A minibinder against a tyrosine phosphatase domain protein

A phenylalanine on one of the target's strands sat in the middle of this site, between two aromatic side chains of the starting binder, with charged loops and helices around it. The target was a tyrosine specific protein phosphatases domain-containing protein from Thermodesulfobacteriota, and the binder had 92 residues. All structures and binding effects here came from computation, not from measurement.

Target: MTRPLKKVLVLPHREAITHLGSFGAQREKSCWIAVFKGKIPESAKGVRPRFFAFLEFDDVEKEETAYAFGLLLFDEEQARWAAQTLTEALEAGCEEFIFSCDAGRSRSAGLAEAFATFLKELEIPFEKKHSRPPSPNPLAKGRLYQALKGFAQKLL

Starting binder: ERFQGLQFDYDSARQKRRLRRFERQNRRVFERFLRRHGGTEPGRRLRRLLARFERLAARLLRDDGEEVSPALFWDIADVVYQIARVIRLNDR

This is the structural model for those sequences.
């Protein structure tokens, strides 16, 4: 028996919110990982994903760049939080995994690439769709992937 | 000892258990932060946010509904986001 494909969506915040608020959305089967800055926007509060993690980090690729410019890093604690949310969502049978940031191209794409690599290693079938041309942030990818590996044994 | 985020769910019973876990996991983080920053603006901000969190948690615990209302869900999400932010911006 073939399991249905998981959906990995990479979107700007506005498109993620529209998707989660649409009539056909599988809200009880959705997990939303969002990179906000400063506050949760009021527009997000019209939707209700089953699993949700909100992160805050700038689009930096190197720690020294963040230090030089006073920017926020995607640290190991945020990576563990996102990884825990994603693995709990997988265990709960979520079918849709939505990654968003303002542009929908770099921070969210890096996170989604980490998750997609993880699903591939677990032989979980998925499709990944980007609404914008991706330019995945390598720091976001690397840190989330390392955190996901720490949770892998719980899923086996 | 690092700040642990709150896992969100619309199911009221699961959300209540997750609120209790969130408090346990972060008790020492909050205590240490308040010892280090208690007389400063970040310490006062964390105290206000924790007080708001406790009021929202009490509202959830009193609610016998099967689902967390959307307003309560997002009020809790807001306060947890701001708590995380205060700690993150003042971590050394």
């Amino acid at each position: 028996m073939t399991r249905p494909l998981k959906k990995v969506l990479v979107l700007p915040h506005r498109e993620a919110i529209t998707h989660l608020g649409s009539f056909g959305a599988q809200r009880e089967k959705s997990c939303w990982i969002a990179v906000f800055k400063g506050k949760i926007p009021e527009s997000a509060k019209g939707v209700r994903p089953r699993f949700f993690a909100f992160l805050e980090f700038d689009d930096v690729e190197k720690e020294e760049t963040a230090y030089a410019f006073g920017l926020l890093l995607f640290d190991e604690e945020q990576a563990r939080w996102a990884a825990q949310t994603l693995t709990e969502a997988l265990e709960a049978g979520c079918e849709e995994f939505i990654f968003s940031c303002d542009a929908g191209r770099s921070r969210s794409a890096g996170l989604a690439e980490a998750f997609a690599t993880f699903l591939k290693e677990l032989e979980i079938p998925f499709e990944k769709k980007h609404s914008r041309p991706p330019s995945p942030n390598p720091l976001a990818k690397g840190r989330l992937y390392q955190a996901l590996k720490g949770f892998a044994q719980k899923l086996l | 000892e690092r700040f642990q985020g709150l896992q969100f769910d619309y199911d009221s019973a699961r959300q209540k258990r997750r609120l209790r876990r969130f408090e346990r996991q972060n008790r020492r983080v909050f205590e240490r932060f308040l010892r280090r920053h208690g007389g400063t603006e970040p310490g006062r901000r964390l105290r206000r946010l924790l007080a708001r969190f406790e009021r929202l948690a009490a509202r959830l615990l009193r609610d016998d509904g099967e689902e967390v209302s959307p307003a309560l869900f997002w009020d809790i999400a807001d306060v947890v986001y701001q708590i995380a932010r205060v700690i993150r911006l003042n971590d050394r």

Each step mutated the binder and was compared with the reference, the best design up to that point.

The first step put tyrosine in place of loop residue Gln7 and histidine in place of Tyr81, in helix 3. Gln7 had touched the target's Gln84, Thr85 and Glu88, and Tyr81 its Gly38, Lys39, Ile40 and Phe54. Computed binding went down. Tyr7 added target Phe51, but His81 kept only Phe54 and a hydrogen bond to the Gly38 backbone. The smaller ring probably covered too little of the target's loop.

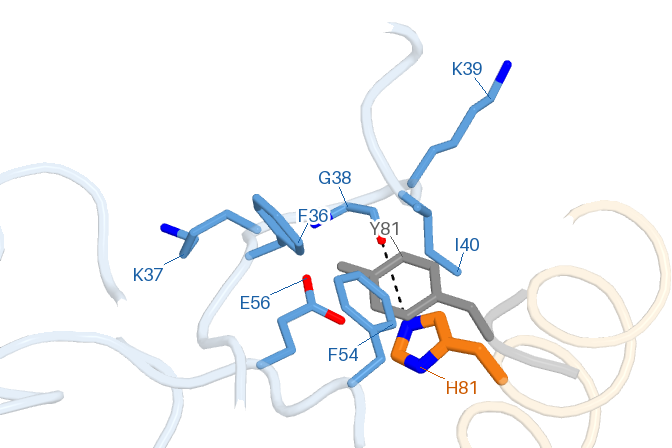
Histidine in place of Tyr81 near target Gly38, Ile40 and Phe54, with the old side chain gray, the new one orange and target residues blue. Each close-up shows one of several predicted models, with close polar atoms joined by dashes; the text counts only contacts that most of the models share.

Next came tryptophan in place of Asp78, which formed a salt bridge from helix 3 to target Lys45, and leucine in place of Tyr81. Predicted binding was reduced. Trp78 lay against the target's Gly38, Lys39 and Ile40, while Leu81 touched only Phe54. The added bulk apparently could not make up for the lost salt bridge and hydrogen bond.

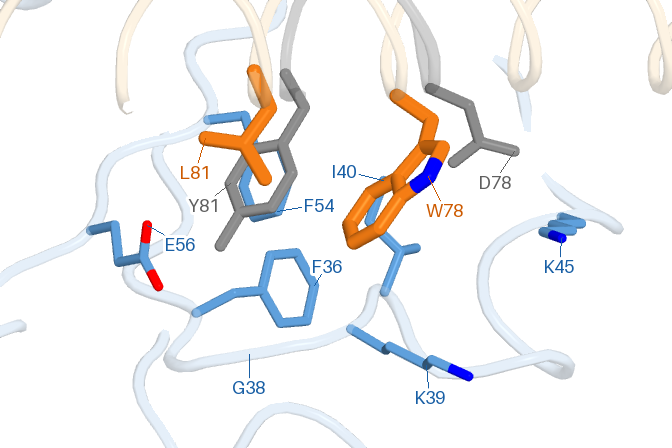
Leucine in place of Tyr81 and tryptophan in place of Asp78, with target Ile40, Lys45 and Phe54.

Step 3 tried proline in place of Tyr81 and leucine in place of Arg85, a helix 3 residue paired with target Glu56. Computed binding fell sharply, and the binder could not be placed reliably on the target. Proline may have distorted the helix, and leucine had no charge to offer the glutamate.

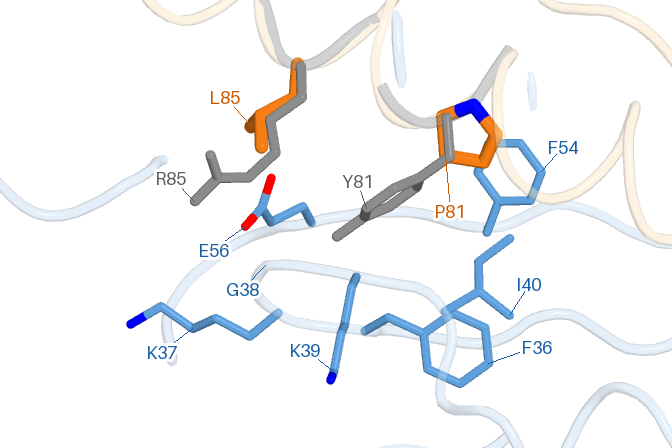
Proline in place of Tyr81 and leucine in place of Arg85, overlaid on the earlier pose near target Phe54 and Glu56.

Tyrosine in place of Phe3, a loop residue that grazed target Glu77, was combined with lysine in place of Arg85. This reduced predicted binding. Tyr3 found no lasting partner. Lys85 kept the salt bridge to target Glu56 but not the packing, and binder Phe8 and Val80 left target Phe54. Arginine's broad, flat tip may have mattered along with its charge.

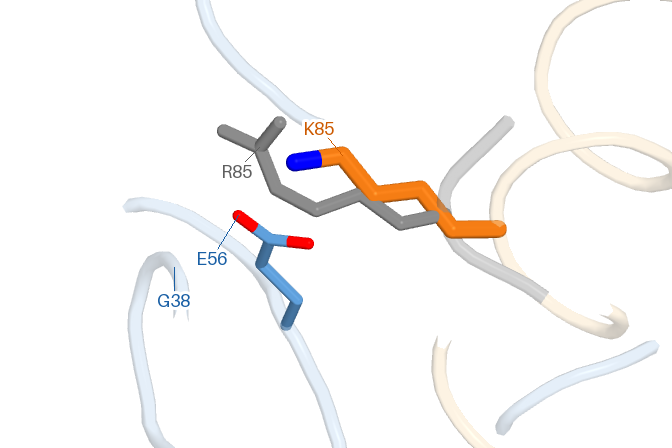
Lysine in place of Arg85, beside target Gly38 and Glu56.

Step 5 introduced threonine in place of Gln7, which hydrogen-bonded to target Thr85, and glutamate in place of Asp78, the partner of target Lys45. Computed binding went up, and this design became the reference. Thr7 and Glu78 preserved both interactions, and the longer acid also reached the backbone of target Ile40. Binder Phe8 gained a backbone-to-backbone hydrogen bond with target Phe52. Either new bond could have contributed.

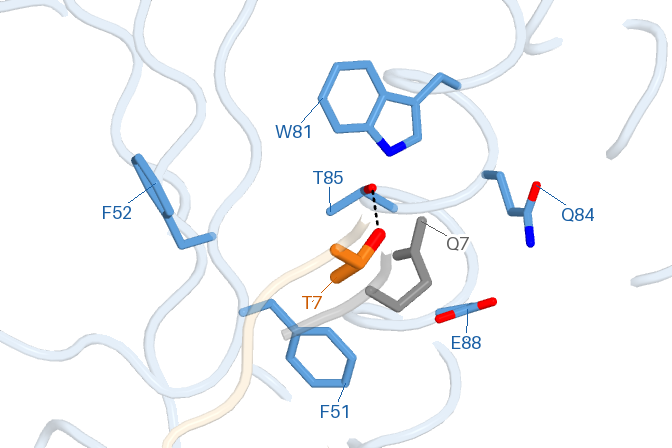
Threonine in place of Gln7, near target Gln84, Thr85 and Glu88.

Methionine in place of loop residue Leu6, which brushed target Phe52 and Trp81, was then paired with histidine in place of Tyr81. In this reference the tyrosine also reached target Phe36 and hydrogen-bonded to Glu56. Predicted binding was reduced. The Met6 backbone bonded to target Trp81, but His81 merely rested on the target's Phe54 and Glu56. Losing both of tyrosine's hydrogen bonds and much of its packing was the likelier cause.

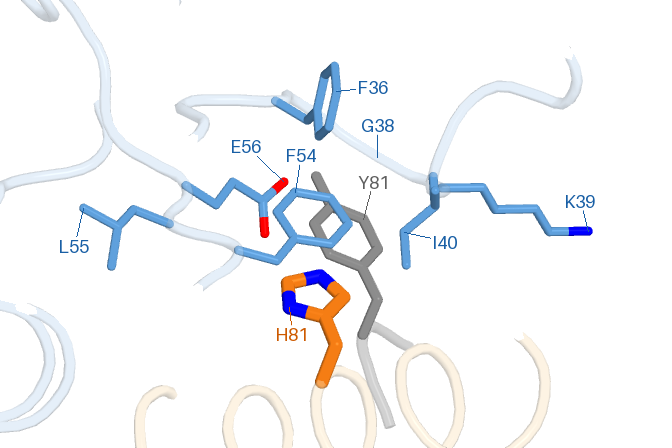
Histidine in place of Tyr81, among target Phe36, Gly38, Phe54 and Glu56.

Step 7 used alanine in place of Thr7, which bonded to target Thr85, and aspartate in place of Glu78, which held target Ile40 and Lys45. Down went computed binding. Ala7 hardly met the target's helix, and Asp78 kept the salt bridge but missed the Ile40 backbone. Both side chains were plausibly too short.

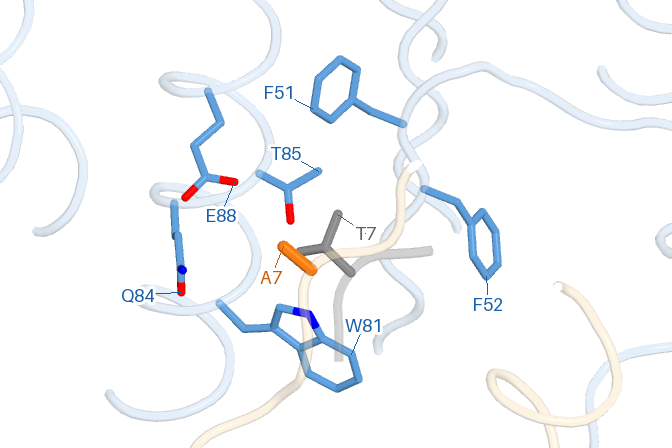
Alanine in place of Thr7, facing target Trp81, Thr85 and Glu88.

The next mutations were valine in place of Phe8, a loop residue lying on target Phe52 and Phe54, and lysine in place of Arg88, which leaned from helix 3 onto target Leu72 and Gln78. The pair reduced predicted binding. Lys88 gained a salt bridge to target Asp75 and a hydrogen bond to the Leu73 backbone. Val8 kept its backbone bond but packed against neither ring, a loss that probably outweighed those gains.

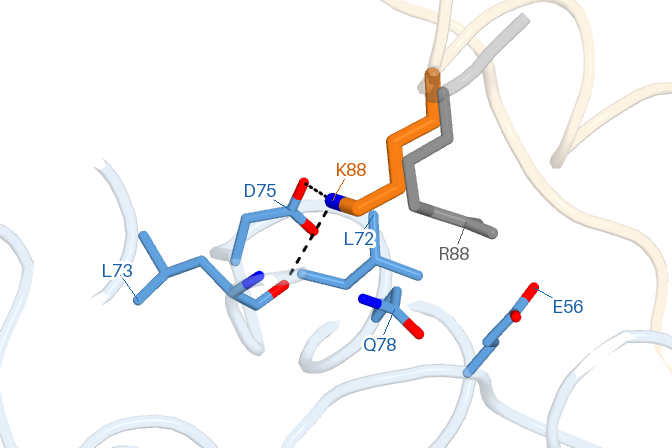
Lysine in place of Arg88, near target Leu72, Leu73 and Asp75.

Step 9 placed tyrosine in place of Glu78 and histidine in place of Arg85, the residues paired with target Lys45 and Glu56, respectively. Predicted binding was greatly reduced. Tyr78 packed against target Lys39 and Ile40, and His85 hydrogen-bonded to Glu56, but both salt bridges were gone, as was the backbone bond of binder Phe8. Neutral rings seemed poor substitutes for charges here.

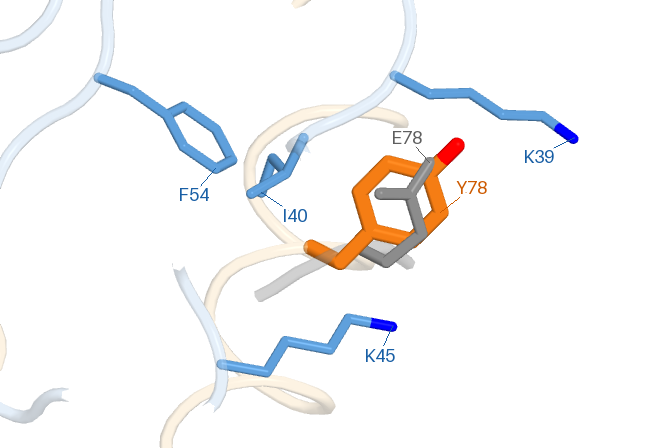
Tyrosine in place of Glu78, near target Lys39, Ile40 and Lys45.

Then came methionine in place of Arg18, which formed a salt bridge from helix 1 to target Glu88, and alanine in place of Val68, whose loop backbone bonded to target Arg48. Computed binding dropped. Neither new residue held a stable contact, and binder Phe8 again lost its backbone bond. The loops may have shifted, though the cost could not be assigned to either mutation.

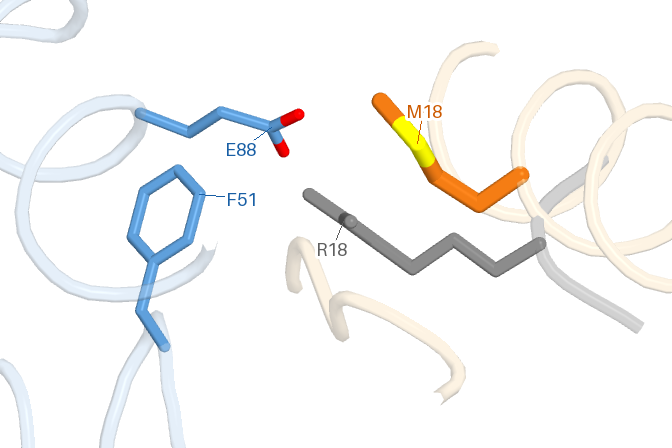
Methionine in place of Arg18, with target Phe51 and Glu88.

Step 11 tested methionine in place of Gly5, a loop residue just within reach of target Trp81, and leucine in place of Thr7, the partner of target Thr85. Predicted binding was essentially unchanged, so the reference stood. Met5 packed against that tryptophan, and Leu7 against target Gln84, Thr85 and Glu88. The extra packing perhaps offset the hydrogen bonds lost at binder positions 7 and 8.

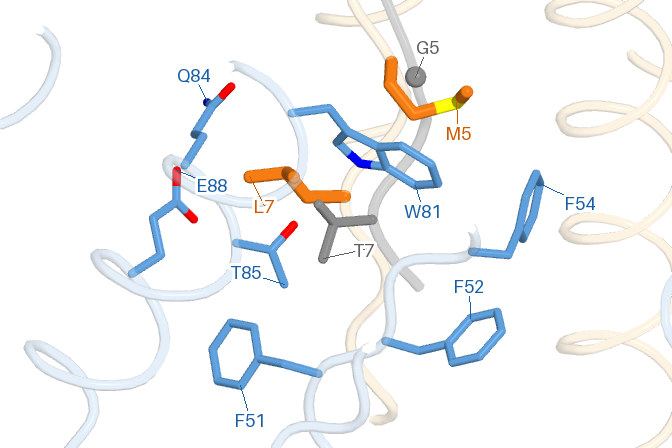
Leucine in place of Thr7 and methionine in place of Gly5, with target Trp81, Gln84, Thr85 and Glu88.

Tyrosine in place of Arg2 and tryptophan in place of Leu6 followed. Arg2, in the opening loop, had touched target Glu77 close to the like-charged Arg80, while Leu6 had skimmed target Phe52 and Trp81. Computed binding stayed about level, and neither mutation was kept. Tyr2 hydrogen-bonded to target Arg80, and the Trp6 backbone to target Trp81. These contacts did not explain the lack of a gain.

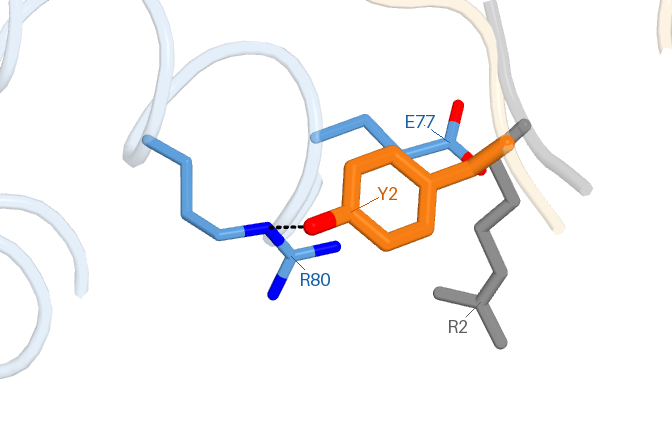
Tyrosine in place of Arg2, beside target Glu77 and Arg80.

Step 13 brought valine in place of Thr7, bonded to target Thr85, and serine in place of loop residue Asp9, by then only faintly touching target Arg50. Predicted binding was improved, making this the reference. Val7 packed against target Gln84 and Thr85, and Ser9 against Phe51. Binder Tyr10 gained a backbone-to-backbone bond with target Arg50, suggesting that the loop had settled closer along the target's strand.

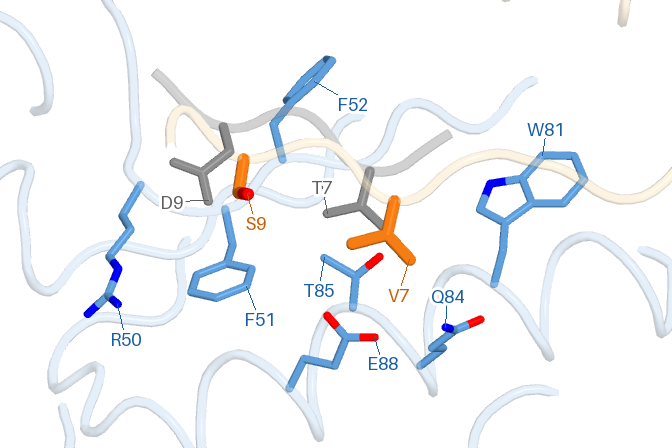
Valine in place of Thr7 and serine in place of Asp9, with target Arg50, Phe51, Gln84 and Thr85.

Glutamine in place of Arg18 and proline in place of loop residue Glu67 altered the salt-bridge partners of target Glu88 and Arg48, respectively. Computed binding went down steeply. Gln18 hydrogen-bonded to Glu88, and binder Arg14 took over that salt bridge. Pro67 made no lasting contact, and neighboring Val68 lost its bond to target Arg48. That uncompensated loss was the more likely cause.

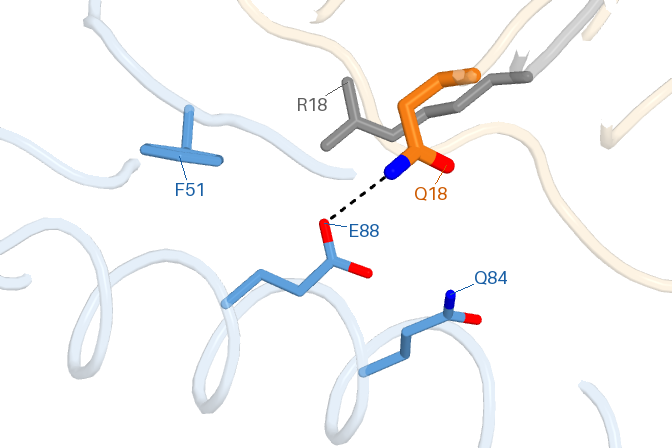
Glutamine in place of Arg18, near target Phe51, Gln84 and Glu88.

Step 15 combined methionine in place of Leu6, lightly touching target Trp81, with alanine in place of Arg18, still paired with target Glu88. Computed binding rose, and both mutations were kept. Met6 made only slight contact and Ala18 no stable one, but binder Arg14 paired with target Glu88, binder Glu67 with target Arg27, and binder Ala84 packed against target Phe54. The benefit was probably indirect. Arg18 appeared dispensable, which pointed to positions 67 and 68 in the earlier losses.

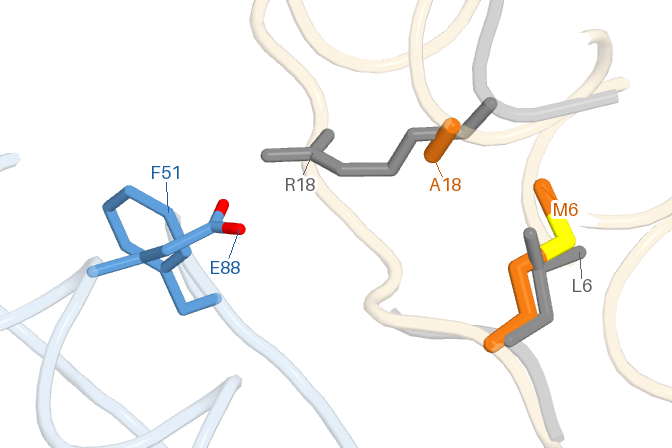
Alanine in place of Arg18 and methionine in place of Leu6, with target Phe51 and Glu88.

That design was the best overall. It carried Met6, Val7, Ser9, Ala18 and Glu78, its interface was modelled with confidence, and its predicted binding was greatly improved over the start.

Final binder: ERFQGMVFSYDSARQKRALRRFERQNRRVFERFLRRHGGTEPGRRLRRLLARFERLAARLLRDDGEEVSPALFWDIAEVVYQIARVIRLNDR

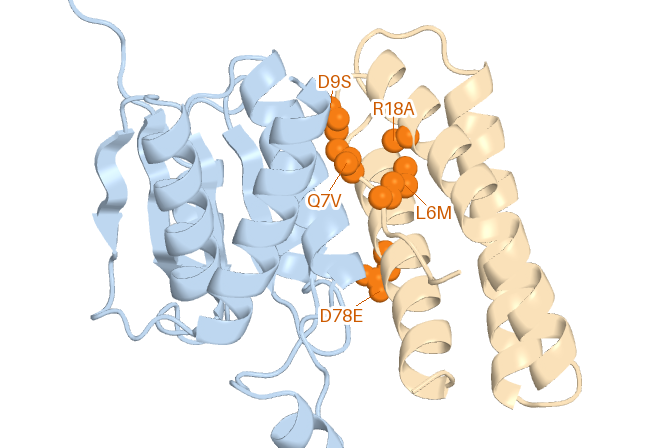
The final complex, with the target pale blue, the binder pale orange and side chains that differ from the start as orange spheres.

The predictions favored an aromatic center, with binder Phe8 on target Phe52 and Phe54, and binder Tyr81 spanning target Phe36, Gly38, Ile40, Phe54 and Glu56. Binder Trp74 packed among target Ile40, Val47 and Phe52, though it was never varied. Around this center they favored complementary charges, with glutamate at binder position 78 for target Lys45, arginine at 85 for target Glu56, and glutamate at 67 for target Arg48. A compact, branched residue at binder position 7 and serine at 9 accompanied backbone pairing with target Arg50 and Phe52.

Because mutations came in pairs, these preferences remained inferences. On that basis, the things to avoid were smaller side chains at binder positions 8 and 81, neutral residues at 78 and 85, proline within helix 3, and disturbance of the loop at 67 and 68.